The site on this RecA-like DNA recombinase posed a mixed chemical problem. Its helices carried aromatic and aliphatic side chains interspersed with glycines and arginines, while the neighboring loops offered backbone groups and both kinds of charge. A 77-residue minibinder had to cover the greasy surface while accommodating the polar groups around it.

Target sequence: MSMDRGLSILVHGETGAGKSSFAVTAPYPRLLLDIESGYRFLPITTKRWEPMKGEAPPIADGTWDTCVVVVHDYNTVLKVYEWLRSGQHQFRSLIIDSISELQVRFFDQLAGDEQLKMAQWGEVLRKMGGLLRNIRDLMTHPTNPLEAVVLTAMSRRDNDGVMRPYLQGQLAVMAPYLFDILGGLAVEEYAHPDPTQGRYTVRRMYVERTPKWEAKERVQGRLGKVVEQDNLSVEQMLDRIFGPRPNPSTQTATETATQETN

Starting binder sequence: SALDRFTPAERRILRRFLGIMIDSGNPALTFDEIFRRMTPAEQDALERLLARHADDEDLASRLHDAFIELFDELARE

Folding the sequences together gives this model.
């Protein structure tokens, strides 16, 4: 029995590191919860979905690869989760861009600019952590599991010079350990080997802690320590961890031949 | 109980972390902002806690449930 195909990723990096571009390499059809308002320039074909208007998820008809929900508040995410938990959708991947901004929206909705009271602290502790666990667990949904869950976060450099995901409250401690991969997305500049050309940049994702990047993984070293730019794709990472996708045409032909010989 | 996986010293550090958050009134404090408000001994204890549990695949869930139990204890007082 082969391992079930599914990968959860929290990727962090500075502004301009390409976190959203990385996230949309996940298997399509994709569901993108857009809190950062940055999807317009991604290399995707889009279909808007407004779950708060009572709309069902759009049907995958080959005209789009990424369904975009513009997230206005925490309730938008809850409504999306209800659909995903029901299994009544065709998405293979869920992207939240970003968890950092989602936290801000949640806190604003809860208390605005006022200090939290004890009852509200109980709500903070239960709701955000619970939601993230529920979202991760969509990969083990009994009838319609996702293949990828990708969350983005901003990075901040701590006092020791280590880049860490910029998370707030108790999530800052727990969320880095919630996912199969905590990836540090670095943009590194190099001199071009041909001196007549300018400098160039390389994106790479650290998946093992280094002196400068908080990172880790629980896929038993199947990605190595760093995912290099040429292989920096969620779909390729899935293939490296679980092997390539089965060929559906071969599977169907085999089943037909078996039935005909009976 | 969710706290059973943590030593008494570790429970005190998690409670200290939570207390700093609650006393601030600000749910948006980051890890670094909370960490800086801890003493050097408390900072070391938190880092040791995370290092001791580094290979626990369920750590996030245990921390979440531990913070809930610790909060419920604080709210009763």
């Amino acid at each position: 029995m082969s391992m079930d195909r599914g990968l959860s990723i929290l990727v962090h990096g500075e502004t301009g590191a390409g976190k959203s571009s990385f996230a949309v390499t996940a298997p399509y059809p994709r569901l993108l919860l857009d809190i950062e308002s940055g999807y317009r320039f991604l290399p995707i074909t889009t279909k808007r979905w407004e779950p708060m208007k009572g709309e069902a998820p759009p049907i995958a008809d080959g005209t789009w690869d990424t369904c975009v929900v513009v997230v206005h508040d925490y309730n938008t995410v809850l409504k999306v989760y209800e659909w995903l938990r029901s299994g009544q959708h065709q998405f293979r991947s869920l992207i939240i861009d970003s968890i950092s901004e989602l936290q801000v929206r949640f806190f604003d909705q809860l208390a605005g600019d006022e200090q939290l009271k004890m009852a509200q602290w109980g709500e903070v502790l239960r709701k955000m952590g619970g939601l993230l666990r529920n979202i991760r667990d969509l990969m083990t949904h009994p009838t319609n599991p996702l293949e990828a869950v990708v969350l983005t976060a901003m990075s901040r450099r701590d006092n020791d010079g280590v880049m860490r995901p910029y998370l707030q409250g108790q999530l800052a401690v727990m969320a880095p350990y919630l996912f199969d991969i905590l990836g540090g997305l670095a943009v590194e500049e190099y001199a071009h080997p041909d001196p007549t050309q300018g400098r160039y940049t390389v994106r790479r994702m650290y998946v093992e802690r280094t002196p400068k990047w908080e990172a880790k993984e629980r896929v038993q070293g199947r990605l190595g320590k760093v995912v290099e730019q040429d292989n920096l794709s969620v779909e390729q990472m899935l293939d490296r961890i679980f092997g390539p996708r089965p060929n559906p045409s071969t599977q169907t032909a085999t089943e037909t031949a078996t039935q005909e010989t009976n | 109980s969710a706290l059973d996986r943590f030593t008494p010293a570790e429970r005190r550090i998690l409670r200290r972390f939570l207390g700093i958050m609650i006393d601030s009134g600000n749910p948006a404090l980051t890890f670094d902002e909370i960490f800086r408000r801890m003493t050097p001994a408390e900072q070391d204890a938190l880092e040791r806690l995370l290092a001791r549990h580094a290979d626990d695949e369920d750590l996030a869930s245990r921390l979440h449930d531990a913070f809930i139990e610790l909060f419920d204890e604080l709210a009763r007082e």

All structures were computed, and every change in binding described here was predicted rather than measured.

## Candidate 1: asparagine 26 to glycine

Asn26, in the binder's loop after helix 1, only grazed target Trp121. With glycine there, the predicted bond with the target was about as strong as in the starting design. Gly26 brushed target Gln115 and Trp121, so there had apparently been little to lose. Asparagine stayed.

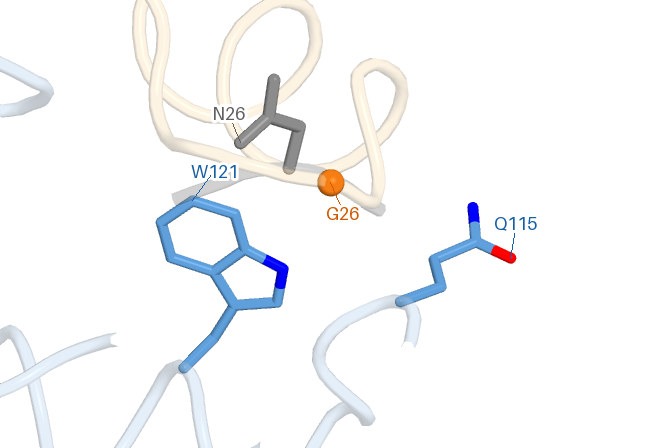
Asparagine 26 to glycine near target Gln115 and Trp121, with the old side chain in gray, the new one in orange and target residues in blue. Throughout, dashed lines are the polar contacts of just the one model drawn; the text counts only contacts that most of the models share.

## Candidate 2: alanine 75 to glutamate

Ala75, on binder helix 4, made marginal contact with target Met118. Here glutamate kept predicted binding steady. The longer side chain rested against Met118, and binder Ala28 gained a backbone hydrogen bond to target Gln168, but neither brought a clear benefit. The change was not kept.

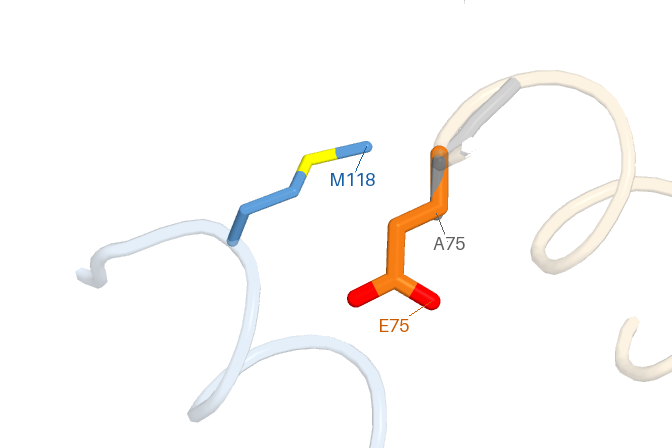
Alanine 75 to glutamate, beside target Met118.

## Candidate 3: aspartate 32 to phenylalanine

Asp32, on binder helix 2, lay just within reach of target Asp158 and Asn159. Phenylalanine diminished predicted binding and was dropped. The ring pressed against both residues, while the backbone hydrogen bond between binder Gly25 and target Leu116 disappeared. Such polar neighbors probably offered little reward for a hydrophobic ring.

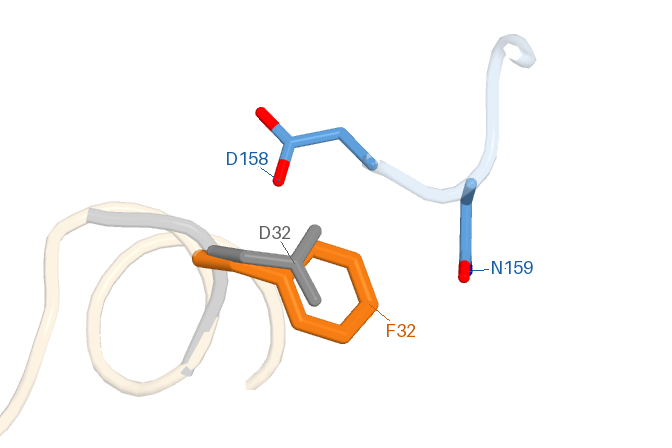
Aspartate 32 to phenylalanine, beside target Asp158 and Asn159.

## Candidate 4: phenylalanine 71 to asparagine

Phe71, on binder helix 4, covered target Met118, Trp121, Gly122 and Leu125. Taken on its own, asparagine appeared to disfavor binding in the model. It reached only Trp121 and Leu125, and several other contacts rearranged. A small amide was likely a poor substitute for a ring on this greasy patch, and phenylalanine remained.

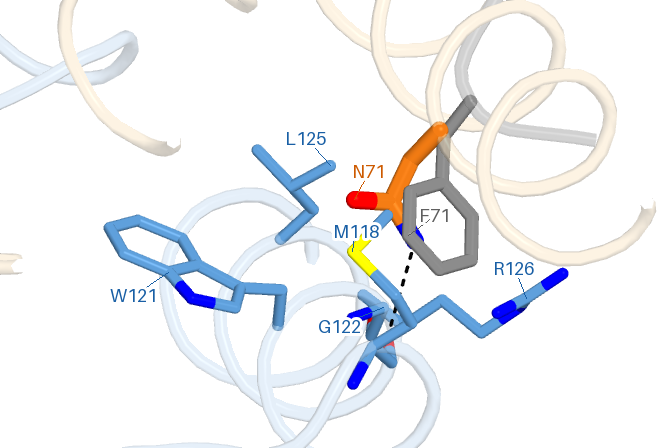
Phenylalanine 71 to asparagine, with target Met118, Trp121, Gly122, Leu125 and Arg126.

## Candidate 5: histidine 53 to isoleucine

His53, on binder helix 3, had no lasting contact with the target. In the isoleucine variant, the predicted bond was stronger, making it the best design so far. Ile53 and binder Ala54 both settled against target Tyr177, although binder Leu59 lost touch with it. Binder Glu57 traded a backbone hydrogen bond to target Arg218 for a salt bridge. The branched hydrocarbon plausibly helped by covering the tyrosine ring.

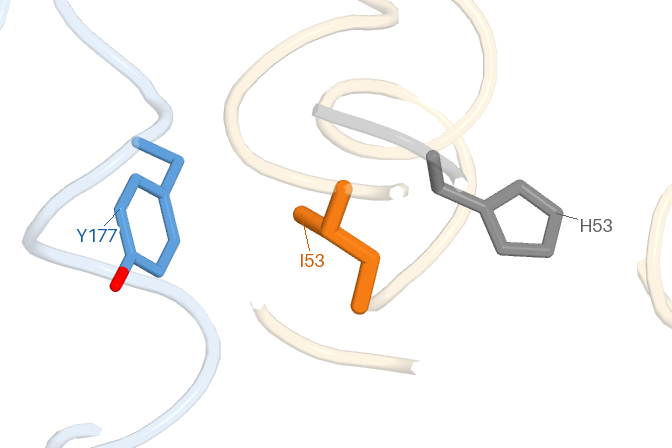
Histidine 53 to isoleucine, beside target Tyr177.

## Candidate 6: alanine 28 to proline

Ala28, in the binder loop, leaned on target Phe107. Here proline raised predicted binding, and it was carried forward with Ile53. Pro28 contacted target Phe107, Trp121 and Gln168, and its backbone hydrogen-bonded to Gln168.

Nearby, binder Asn26 gained hydrogen bonds to the backbone of target Gly112 and Asp113, while some contacts were lost, including the bond from binder Gly25 to target Leu116. Proline restricts the backbone and sits well against aromatic rings, so it may have both shaped the loop and improved its fit.

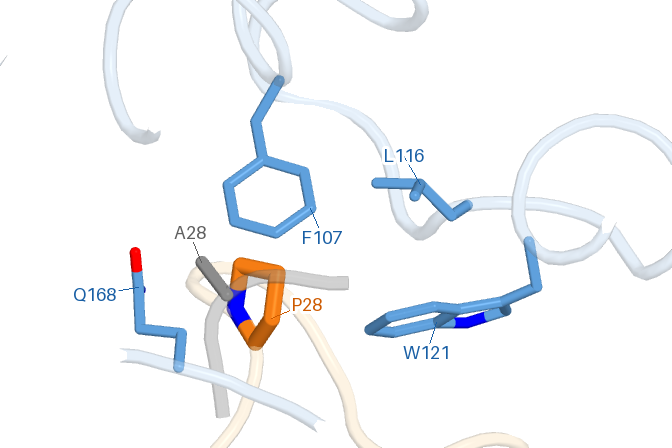
Alanine 28 to proline, with target Phe107, Leu116, Trp121 and Gln168.

## Candidate 7: phenylalanine 67 to tryptophan

Phe67, on binder helix 4, lay against target Gln170 and Val173. Tryptophan left predicted binding about level with the best design so far. The larger ring found the same partners, and binder Ile68 lost contact with target Leu125. The extra bulk seemed to add nothing, and phenylalanine stayed.

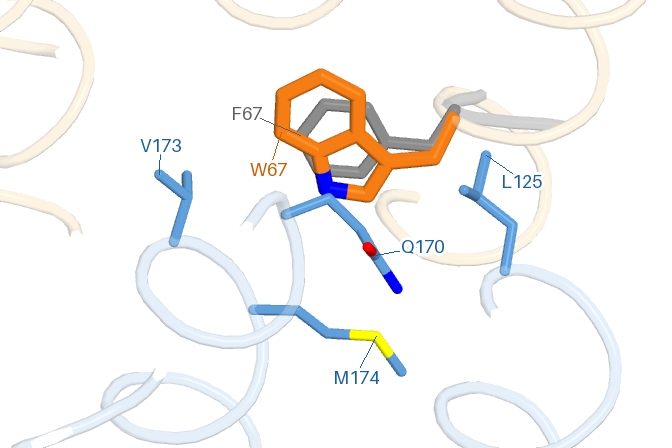
Phenylalanine 67 to tryptophan, with target Leu125, Gln170, Val173 and Met174.

## Candidate 8: glutamate 33 to aspartate

Glu33, on binder helix 2, formed a salt bridge with target Arg156. By itself, aspartate appeared to weaken modelled binding, and it was set aside. Asp33 had no consistent partner, and binder Pro28 lost its hydrogen bond to target Gln168. With the same charge but one less methylene, the side chain probably fell short of the arginine.

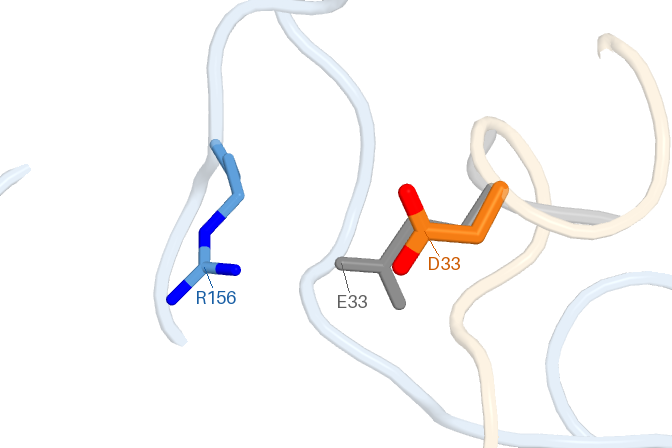
Glutamate 33 to aspartate, near target Arg156.

## Candidate 9: histidine 64 to aspartate

His64, on binder helix 4, spanned target Arg126, Gly129, Gly130, Arg133 and Met174. In the aspartate variant, the predicted bond was far weaker than in the best design so far. Asp64 made a salt bridge with Arg133 and still touched Met174, but no longer reached Arg126 or either glycine. Glycines leave a flat stretch of helix that a ring can cover, and the new charge pair apparently could not make up for uncovering it. Histidine was retained.

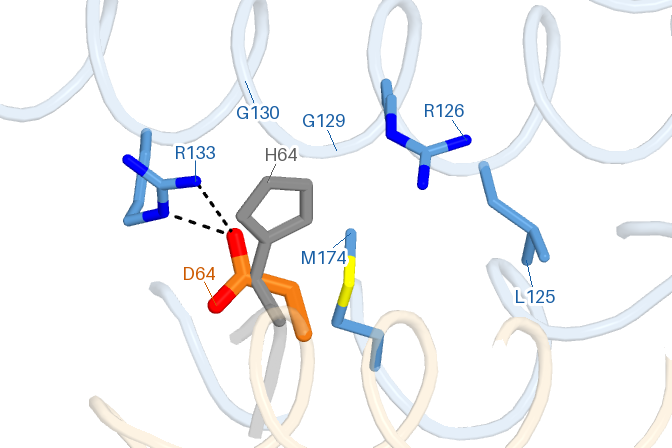
Histidine 64 to aspartate, with target Leu125, Arg126, Gly129, Gly130, Arg133 and Met174.

## Candidate 10: phenylalanine 17 to tyrosine

Phe17, on binder helix 1, rested on target Gly169 and Val173. Here tyrosine raised predicted binding, and it joined Pro28 and Ile53 in the best design so far. The ring kept both contacts and added a hydrogen bond to the backbone of Gly169. The likely advantage was a hydroxyl that found a partner without disturbing the packing.

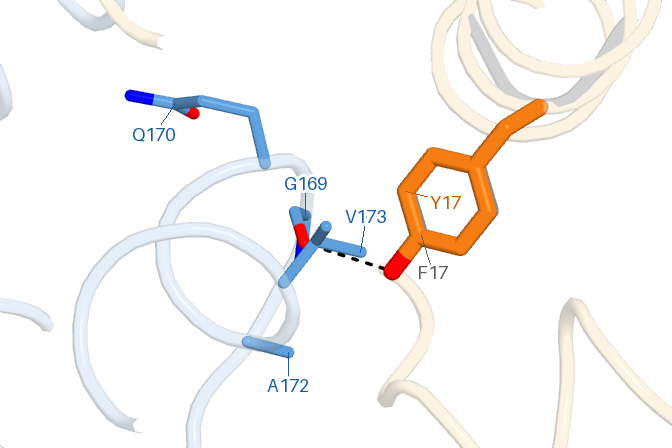
Phenylalanine 17 to tyrosine, with target Gly169, Gln170, Ala172 and Val173.

## Candidate 11: methionine 21 to glutamine

Met21, on binder helix 1, touched target Trp121, Gly169 and Gln170. Predicted binding was diminished with glutamine, so methionine stayed. Gln21 no longer reached Gln170, and the binder loop lost a backbone hydrogen bond from Ser24 to target Gln115. Though similar in length, the amide probably suited the tryptophan's neighborhood less well than a nonpolar thioether.

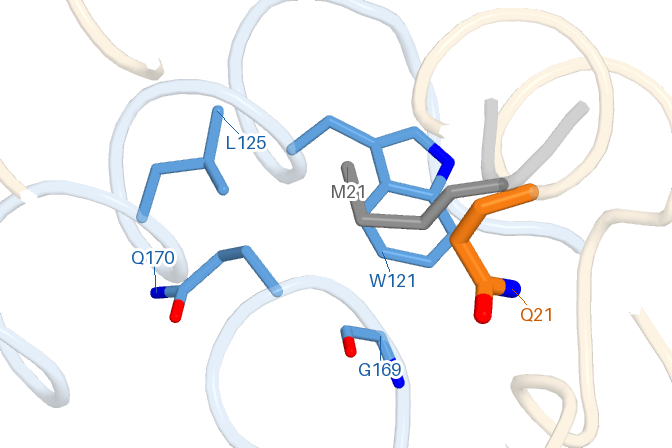
Methionine 21 to glutamine, with target Trp121, Leu125, Gly169 and Gln170.

## Candidate 12: histidine 64 to tyrosine

Binder His64 still lay across target Arg126, Gly129, Gly130, Arg133 and Met174. Taken alone, tyrosine appeared neutral for predicted binding and was not adopted. It preserved those contacts and added a hydrogen bond to the backbone of Arg126. Set beside the aspartate result, this suggested that coverage by a ring mattered more than an extra polar bond.

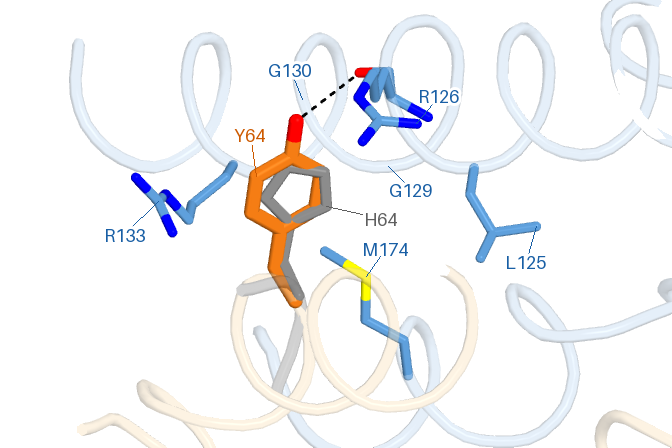
Histidine 64 to tyrosine, with target Leu125, Arg126, Gly129, Gly130, Arg133 and Met174.

## Candidate 13: serine 61 to aspartate

Ser61, on binder helix 4, skimmed target Arg133 and Arg136. With aspartate, the predicted bond was about as strong as in the best design so far. Asp61 formed a salt bridge with Arg136, while binder His64 lost contact with target Gly130. The two effects may have cancelled, or the bridge may have been worth little in competition with water. Serine remained.

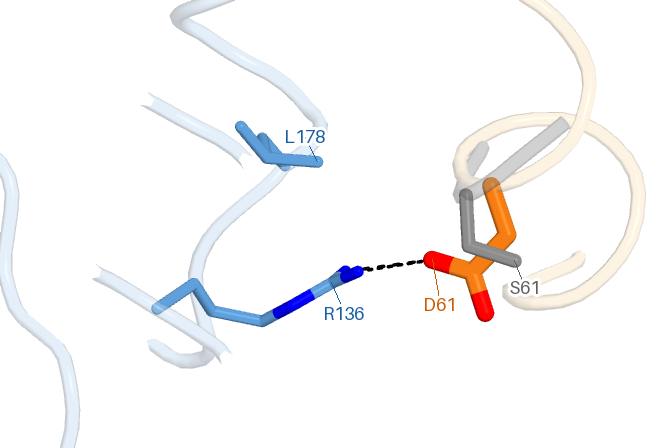
Serine 61 to aspartate, with target Arg136 and Leu178.

## Candidate 14: asparagine 26 to glycine, revisited

Binder Asn26 now hydrogen-bonded to the backbone of target Asp113 and lay against Asp113 and Glu114. Here glycine lowered predicted binding and was discarded. Gly26 only brushed target Gln115, Leu116 and Trp121. Binder Gly25 regained its bond to Leu116, but binder Ser24 lost its bond to Gln115. The contrast with the first candidate probably arose because asparagine had acquired partners when Pro28 arrived.

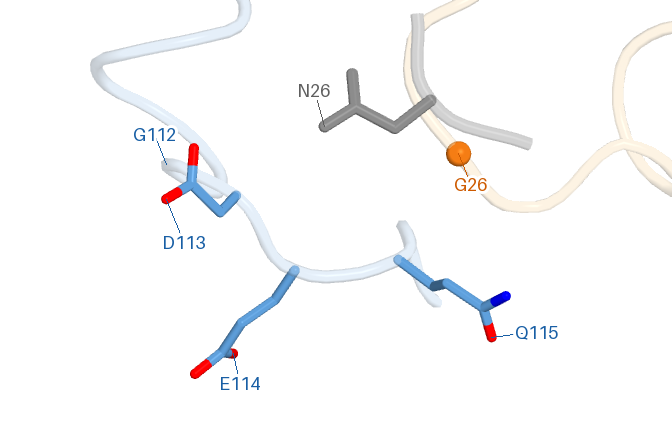
Asparagine 26 to glycine, with target Gly112, Asp113, Glu114 and Gln115.

## Candidate 15: arginine 36 to lysine

Arg36, on binder helix 2, lay against target Asn159. Predicted binding was preserved with lysine. Lys36 scarcely reached Asn159, which suggested that this contact contributed little. Arginine was kept.

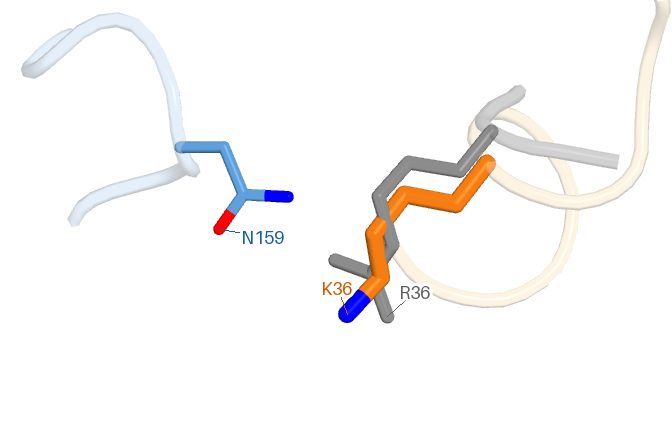
Arginine 36 to lysine, beside target Asn159.

## What the predictions favored

The best design overall combined histidine 53 to isoleucine, alanine 28 to proline and phenylalanine 17 to tyrosine. It was predicted to bind far better than the start, and its interface was modelled with confidence.

Final binder sequence: SALDRFTPAERRILRRYLGIMIDSGNPPLTFDEIFRRMTPAEQDALERLLARIADDEDLASRLHDAFIELFDELARE

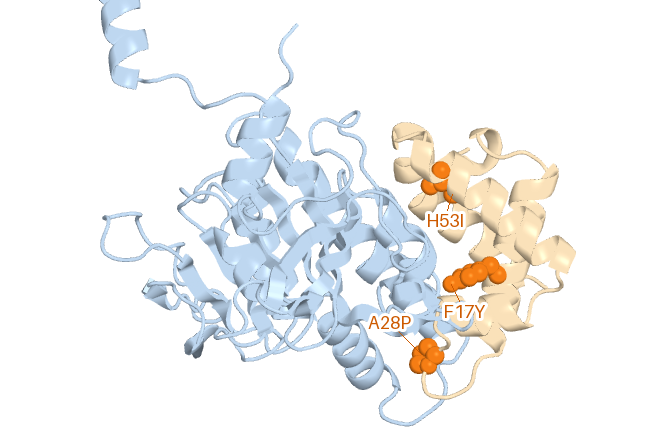
The final complex, with the target in pale blue, the binder in pale orange and the side chains that differ from the start as orange spheres.

The predictions favored a core of rings and nonpolar side chains: binder Phe71 and Met21 around target Trp121, Ile53 on target Tyr177, and histidine or tyrosine at binder position 64 over target Gly129 and Gly130. Binder Phe67 sufficed against target Val173.

Around that core, they favored proline at binder position 28 beside target Phe107 and Trp121, and polar side chains able to reach the target's backbone, namely Tyr17 to Gly169 and Asn26 to Asp113. Glutamate was preferred to aspartate at binder position 33, although its bridge to target Arg156 was not among the final contacts. Binder Asp65 and Asp72 paired with target Arg133 and Arg126, but their contribution was untested.

The predictions argued against an amide at binder position 21 or 71, phenylalanine at 32, glycine at 26 once asparagine had partners, and above all aspartate at 64. A new salt bridge or a larger side chain was not enough by itself to improve predicted binding.